# A nanobody against the growth inhibitor PemK

The target was the growth inhibitor PemK from Rhodospirillales.

Target sequence: MPGFEVWDLLKVPFPYTNRPVRQHRPALVVRVVQSAGAPDLLWVLMVTSSSHRRWADDIDIDDFRAAGLPAPSMVRTAKIATIEAADAQRIGTLPAEHREAVMQVVAVLSSSLRDGCPPGQ

Starting nanobody, numbered sequentially along the chain: DVQLVESGGGLVHPGGSLRLSCAASGRTRITKTSGWFRQAPGKDREFVAAIRWNDGDTYYADSVQGRFTISRDNDKNSVYLQMNSLKPEDTAVYYCAAAYVYRLSTNELWYYYWGRGTQVTVSS

Predicted structure:
């Protein structure tokens, strides 16, 4: 059975609360975690419509149709979540032209956390 | 890919002015901020100024505030650094840089694309 891969765009339940109604949000896979005897986990960055207020570290998705998205969208690199792969449905893939940007931002954010020094504002 | 080419460097007397240009080509819409960094001999590269393409907001290092002005021309995909009241300590190679994000960062790690640099020498 094919699993999810890094750069897949997913539809995921959100928020993860006990509310009776859940909405689905687009999300981008940045890591797949597979363990024997445990559910597959995905590390995702949330994706949001470009109509929402932009955050400083958002990455625009210029060709949203090629990505499988219905509207202009942004990868919200500051919103990381872990989800079970069973909760997700693949809707597309991030175009190659944006992958380097996402990787670079994630690397900078991870380095700042590991080094204990936040990036400048 | 984005390519950045600096120009406008040279030799100038203290108190003089220079205008640096940075022409961007390629997939320029993927970069949201641009900046200038400089590196003097034997020193680390340091932040000079940054500008955000969409709204023109700017940020400057304390050492250049009031003397340098960063600007952009969206139609020419170019960023400029007007340097006035130049001092010998402004002598450096000046680099144009561009980032994927909207953050006006002083930390060079946020900038992915870099030009080769242009030499500015301030001397009597």
């Amino acid at each position: 059975m094919p699993g999810f891969e890094v750069w897949d765009l997913l539809k995921v339940p959100f928020p993860y609360t006990n509310r009776p109604v859940r909405q689905h949000r687009p999300a981008l896979v940045v890591r797949v975690v597979q363990s024997a005897g445990a559910p597959d986990l995905l590390w995702v960055l949330m994706v949001t419509s470009s109509s929402h207020r932009r955050w400083a570290d958002d990455i625009d998705i210029d060709d949203f149709r090629a990505a499988g998205l219905p509207a202009p969208s942004m990868v919200r690199t500051a919103k990381i979540a872990t989800i079970e792969a069973a909760d997700a449905q693949r809707i597309g893939t991030l175009p190659a032209e944006h992958r380097e940007a996402v990787m670079q931002v994630v690397a900078v954010l991870s380095s700042s956390l590991r080094d204990g020094c936040p990036p400048g504002q | 890919d984005v390519q950045l080419v600096e120009s406008g460097g040279g030799l100038v007397h203290p108190g003089g002015s220079l205008r640096l240009s940075c022409a961007a080509s390629g997939r320029t819409r993927i970069t949201k901020t641009s900046g200038w960094f400089r590196q003097a001999p034997g020193k680390d590269r340091e932040f000079v100024a940054a500008i955000r393409w969409n709204d023109g907001d700017t940020y400057y290092a304390d050492s250049v505030q009031g003397r340098f002005t960063i600007s952009r021309d969206n139609d020419k995909n170019s960023v400029y650094l007007q340097m006035n009241s130049l001092k010998p300590e402004d002598t450096a190679v000046y680099y144009c840089a561009a980032a994927y994000v909207y953050r006006l960062s002083t930390n060079e790690l946020w900038y992915y694309y870099w030009g080769r640099g242009t030499q500015v020498t301030v001397s009597s």

All structures and outcomes here were computed from models of the binding interface, and none was measured.

## CDR3 and CDR2 at the target's 54–57 loop

Step 1 introduced Arg103Ile and Leu104Ile in CDR3, and the modelled interaction became far weaker. The binder's Arg103 had formed a salt bridge with target Asp57 and a backbone hydrogen bond with Ala56, while Leu104 had only grazed target Gln121. The variant could not be placed reliably on the target. Losing the arginine's charge is the likelier cause, although the substitutions were not separated.

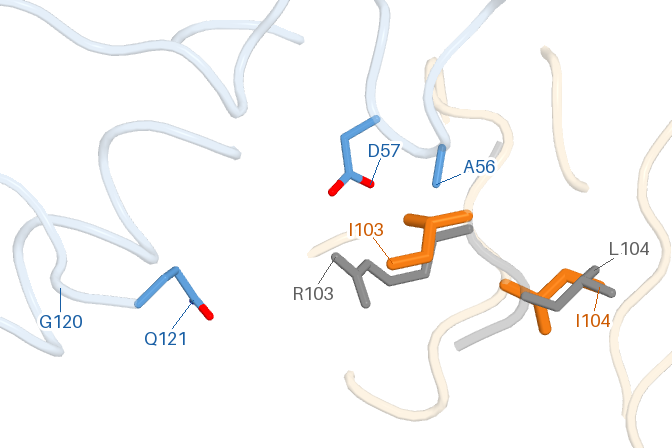
Arg103Ile and Leu104Ile near target Ala56, Asp57, Gly120 and Gln121, with old side chains gray, new ones orange and target residues blue. The close-ups each come from a single predicted structure, whose polar contacts are dashed; some don't hold up in repeat predictions, and the text doesn't count them.

Step 2 paired Asn54Asp in CDR2 with Tyr100Phe in CDR3, which was predicted to stabilize the complex. The binder's Asn54 had hardly reached target Arg54, whereas aspartate formed a salt bridge with it. Phe100 rested against target Ala101 as tyrosine had, and the binder's Trp110 gained a backbone hydrogen bond to target Gln104. The charge pair is a plausible explanation, but either substitution could have contributed. Both were kept in what became the current lead.

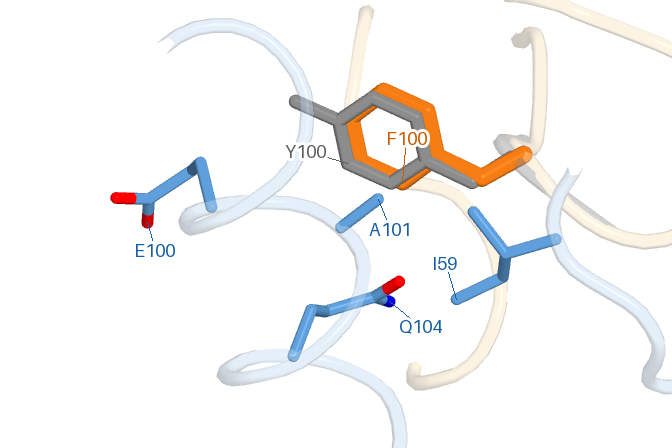
Tyr100Phe beside target Ile59, Glu100, Ala101 and Gln104.

## CDR3 along the target helix and loop

In step 3, Leu109Arg strengthened the modelled interaction and joined the current lead. At this binder position, leucine and arginine made the same backbone hydrogen bond to target Gln104, so the contacts in this model did not explain the gain.

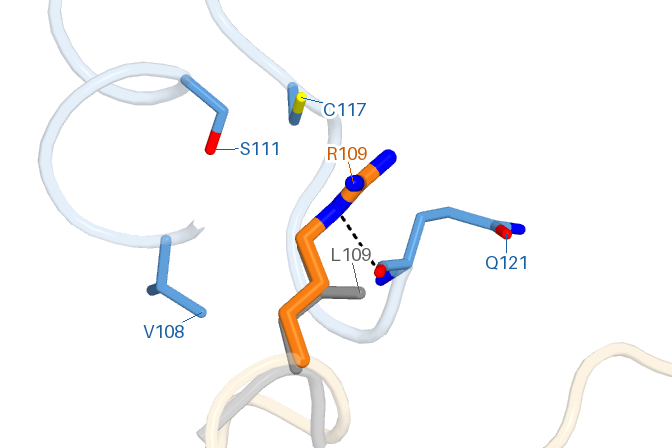
Leu109Arg near target Val108, Ser111, Cys117 and Gln121.

Phe100Pro, in step 4, was predicted to destabilize the complex greatly. The binder's phenylalanine had lain across target Glu100, Ala101 and Gln104, but proline reached only Ala101. Proline covers less of the helix and restricts the backbone, and either effect could have outweighed a new contact between binder Lys32 and target Asp60.

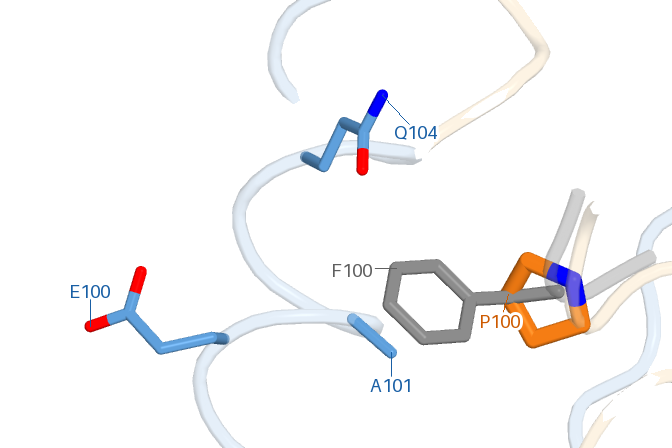
Phe100Pro against target Glu100, Ala101 and Gln104.

Step 5 tried Tyr102Trp, and the modelled interaction grew stronger. Like tyrosine, the binder's tryptophan lay against target Arg54 and Ala56 and shared a backbone hydrogen bond with Ala56. It gave up the hydrogen bond to target Asp60, which suggests that a broader aromatic face beside the arginine was worth more. Trp102 was carried forward.

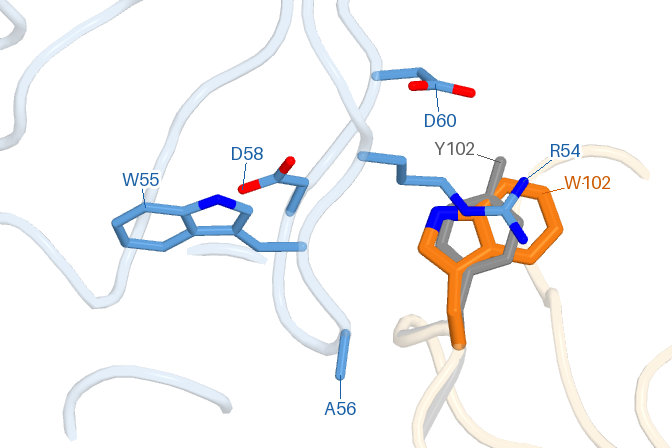
Tyr102Trp among target Arg54, Trp55, Ala56, Asp58 and Asp60.

With Val101Leu in step 6, the predicted complex was much less stable. The binder's valine had touched target Asp57, and leucine also reached Ile59 and Val105. However, binder Trp110 lost contact with target Asp57 and Leu109, and binder Arg109 lost a hydrogen bond to target Ser111. The longer side chain probably gained its contacts by displacing another part of CDR3.

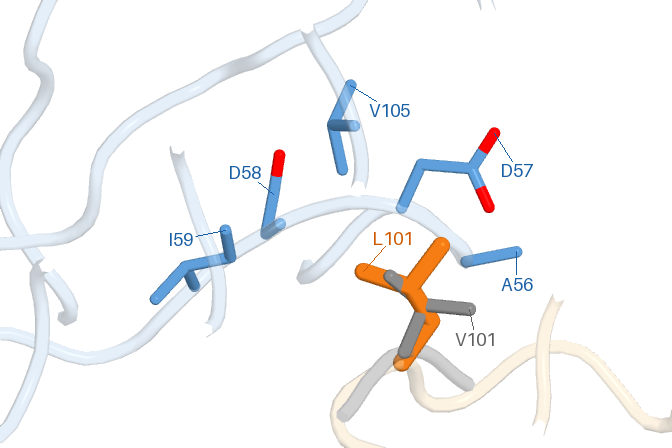
Val101Leu near target Ala56, Asp57, Asp58, Ile59 and Val105.

Step 7, Arg109Lys, left the modelled interaction essentially unchanged, and arginine stayed. In the current lead, the binder's Arg109 touched target Val108, hydrogen bonded to Ser111 and formed a salt bridge with Asp115. Lysine retained only the Val108 contact and the backbone bond to Gln104. A long, positively charged side chain may therefore matter more than arginine's particular polar contacts.

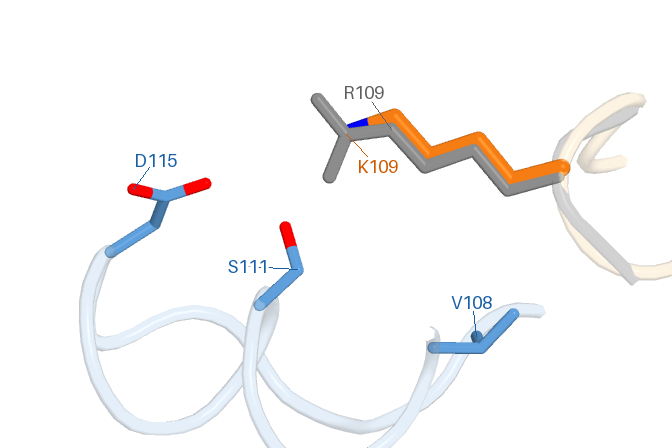
Arg109Lys beside target Val108, Ser111 and Asp115.

Step 8 made Phe100Met, which sharply weakened the modelled interaction. Methionine still met target Ala101 and Gln104 and also touched Glu100. Elsewhere, binder Tyr112 lost its hydrogen bond to target Glu100, and binder Arg109 left target Val108. A flexible chain may support these neighbours less well than a rigid aromatic ring.

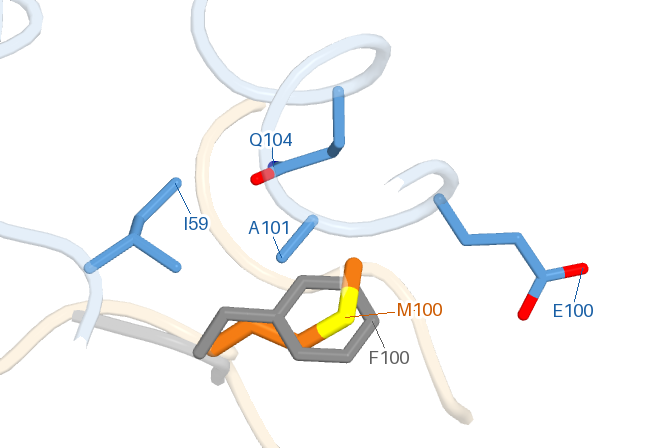
Phe100Met beside target Ile59, Glu100, Ala101 and Gln104.

## CDR2 and the edges of CDR3

Asp54Phe and Val101Ala came together in step 9 and were predicted to destabilize the complex severely. Phenylalanine lost the salt bridge to target Arg54 and found no lasting partner. Alanine only brushed target Asp57 and its surroundings, where valine had made firm contact. Either loss could explain the result, and a new hydrogen bond from binder Trp102 to the backbone of target Asp58 did not compensate.

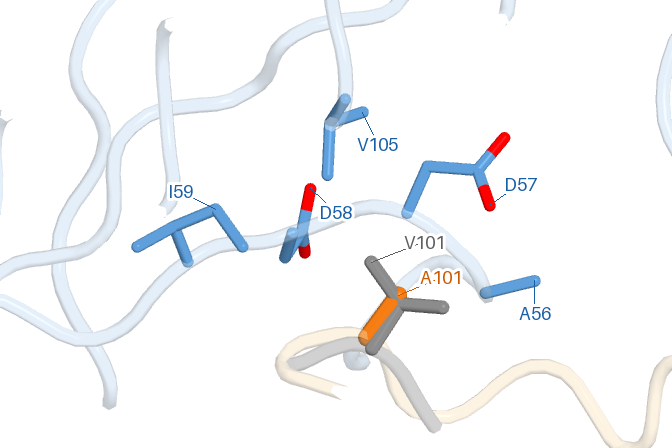
Val101Ala near target Ala56, Asp57, Asp58, Ile59 and Val105.

The modelled interaction weakened with Arg52Gly in step 10. The binder's Arg52 had sat near the similarly charged target Arg54, and glycine removed that apparent repulsion without making a contact of its own. Binder Arg109 also lost touch with target Val108. The direct contacts gave little explanation, though Arg52 may help to hold the binder's loops in shape.

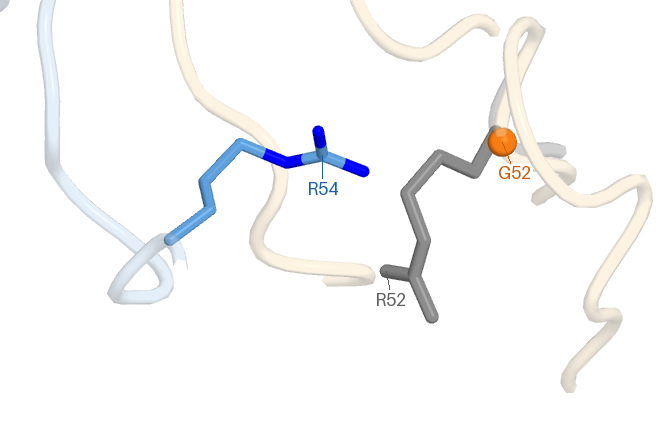
Arg52Gly near target Arg54.

Step 11 combined Asn107Tyr with Tyr112Arg, and the predicted stability of the complex fell. Tyr107 settled against target Gly120, which asparagine had scarcely reached. Arg112 replaced tyrosine's hydrogen bond to target Glu100 with a salt bridge but lost the contact with Gln104. The ring may suit this helix better than a charge does, although Tyr107 could also have been responsible.

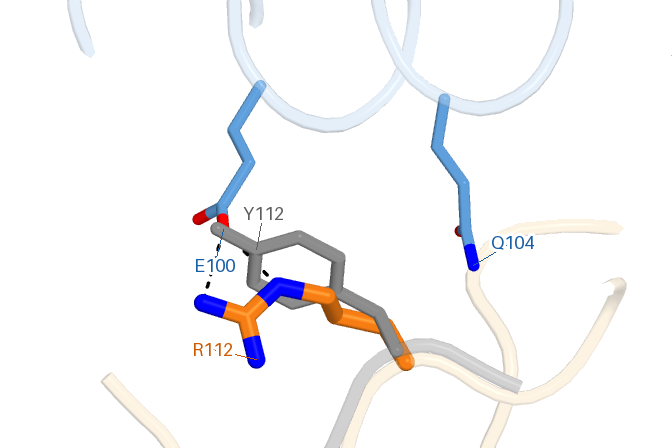
Tyr112Arg against target Glu100 and Gln104.

Thr106Gly, in step 12, made no appreciable difference to the modelled interaction and was not kept. Threonine had only skimmed target Gln121, while glycine formed a backbone hydrogen bond with it. Binder Arg109 meanwhile lost its contact with target Val108. A bond to the target's last residue, which is probably mobile, may be worth little.

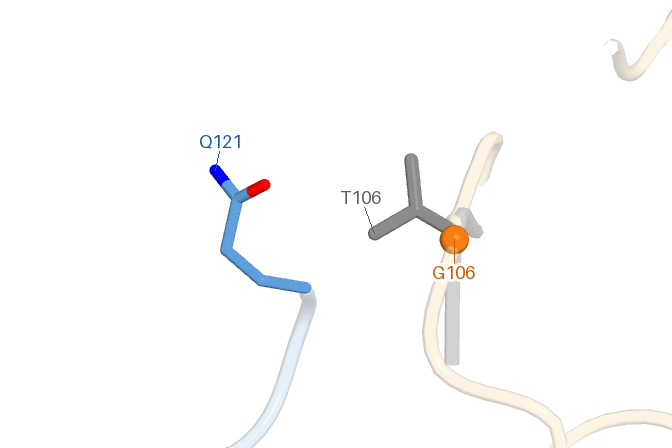
Thr106Gly beside target Gln121.

In step 13, Asp54Thr with Phe100Ile was predicted to destabilize the complex. Threonine lost the salt bridge to target Arg54. Isoleucine kept target Ala101 and exchanged Gln104 for Ile59, Val102 and Val105, while the binder's CDR1 gained contacts with target Asp60 and Asp62. These additions apparently did not offset the loss of the charge pair, the aromatic ring or both.

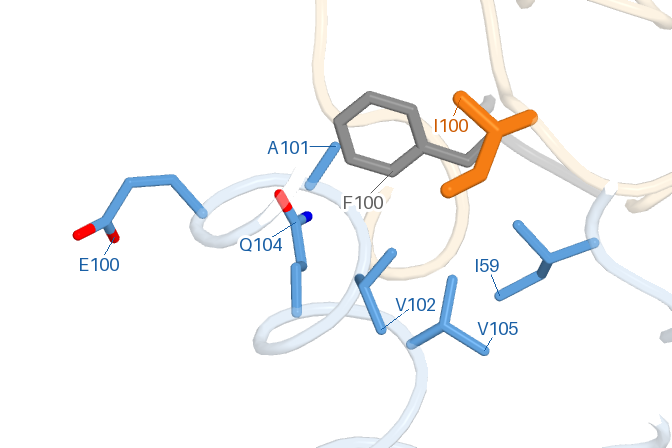
Phe100Ile among target Ile59, Glu100, Ala101, Val102, Gln104 and Val105.

## The rim of the interface across the CDRs

Step 14 introduced Arg29Ser in CDR1, and the modelled interaction held about level, so the current lead was retained. Arginine had formed a salt bridge with target Asp62, which serine only grazed. That bridge seemed dispensable, perhaps because water competes well for exposed charges.

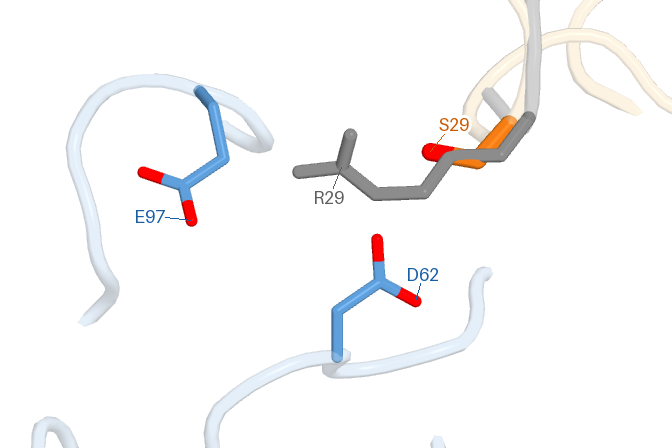
Arg29Ser near target Asp62 and Glu97.

Leu104Thr, in step 15, weakened the modelled interaction. Both the old and new binder residues made only glancing contact with target Gln121, so the interface did not account for the decline. Leucine may instead help to shape CDR3.

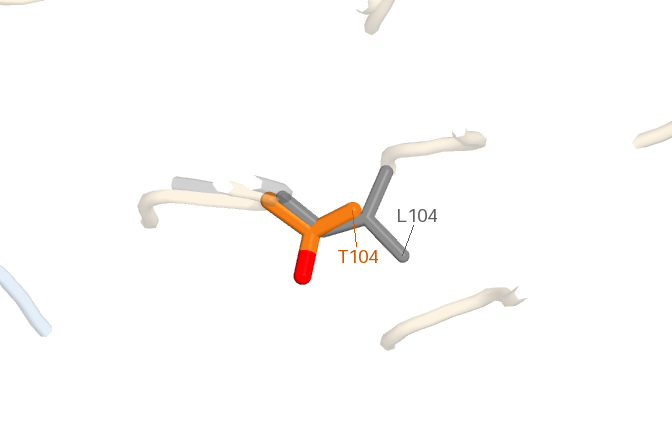
Leu104Thr, with no target residue close enough to be drawn.

Step 16 placed Arg52Leu and Tyr59Phe in CDR2, and the predicted complex became far less stable. Leucine removed the like charge near target Arg54 but made no lasting contact, and neither residue at binder position 59 engaged the target. Binder Arg103 lost its backbone hydrogen bond to target Ala56. This suggests an indirect effect on CDR3, which could not be assigned to either substitution alone.

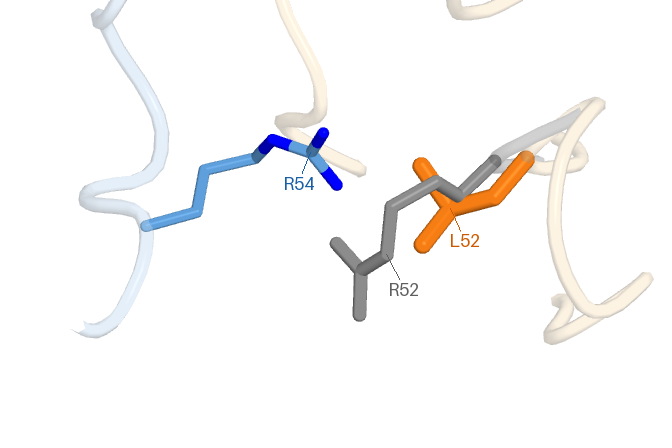
Arg52Leu near target Arg54.

## The final design and what PemK favors

The best design was the current lead from step 5, carrying Asn54Asp, Tyr100Phe, Tyr102Trp and Leu109Arg. Its modelled interaction was far stronger than the starting nanobody's, and its interface was predicted with moderate confidence.

Final sequence: DVQLVESGGGLVHPGGSLRLSCAASGRTRITKTSGWFRQAPGKDREFVAAIRWDDGDTYYADSVQGRFTISRDNDKNSVYLQMNSLKPEDTAVYYCAAAFVWRLSTNERWYYYWGRGTQVTVSS

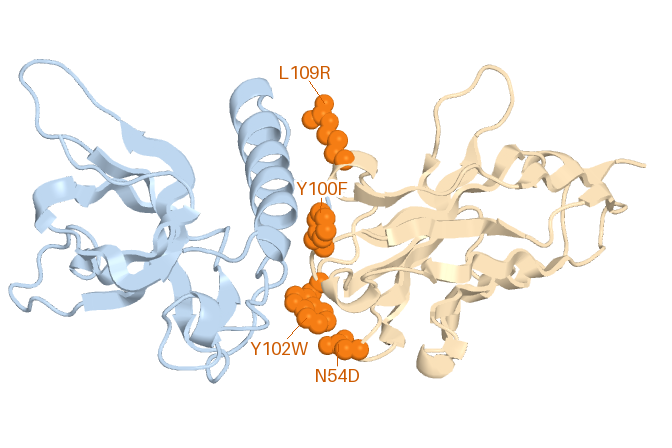
The final complex, with the target pale blue, the binder pale orange and side chains that differ from the start as orange spheres.

The predictions favor a CDR3 that spans the target's 54–57 loop and the helix around Gln104. On the loop side, they favor binder Trp102 against target Arg54 and Ala56, a compact valine at binder position 101, and probably Arg103 paired with target Asp57. An aspartate at binder position 54 complements target Arg54, though it was never varied alone.

On the helix side, the models favor an aromatic ring at binder position 100, arginine or lysine at 109, and probably tyrosine at 112. Binder Trp110 was never substituted, but it covered the hydrophobic patch of target Val105, Val108, Leu109 and Pro119. Binder positions 29 and 106 each tolerated a smaller residue.

The predictions argue against proline or methionine at binder position 100, leucine at 101, threonine at 104, and removing Arg52 merely to relieve its like charge. They also disfavor adding local contacts at the expense of those the rest of CDR3 already makes.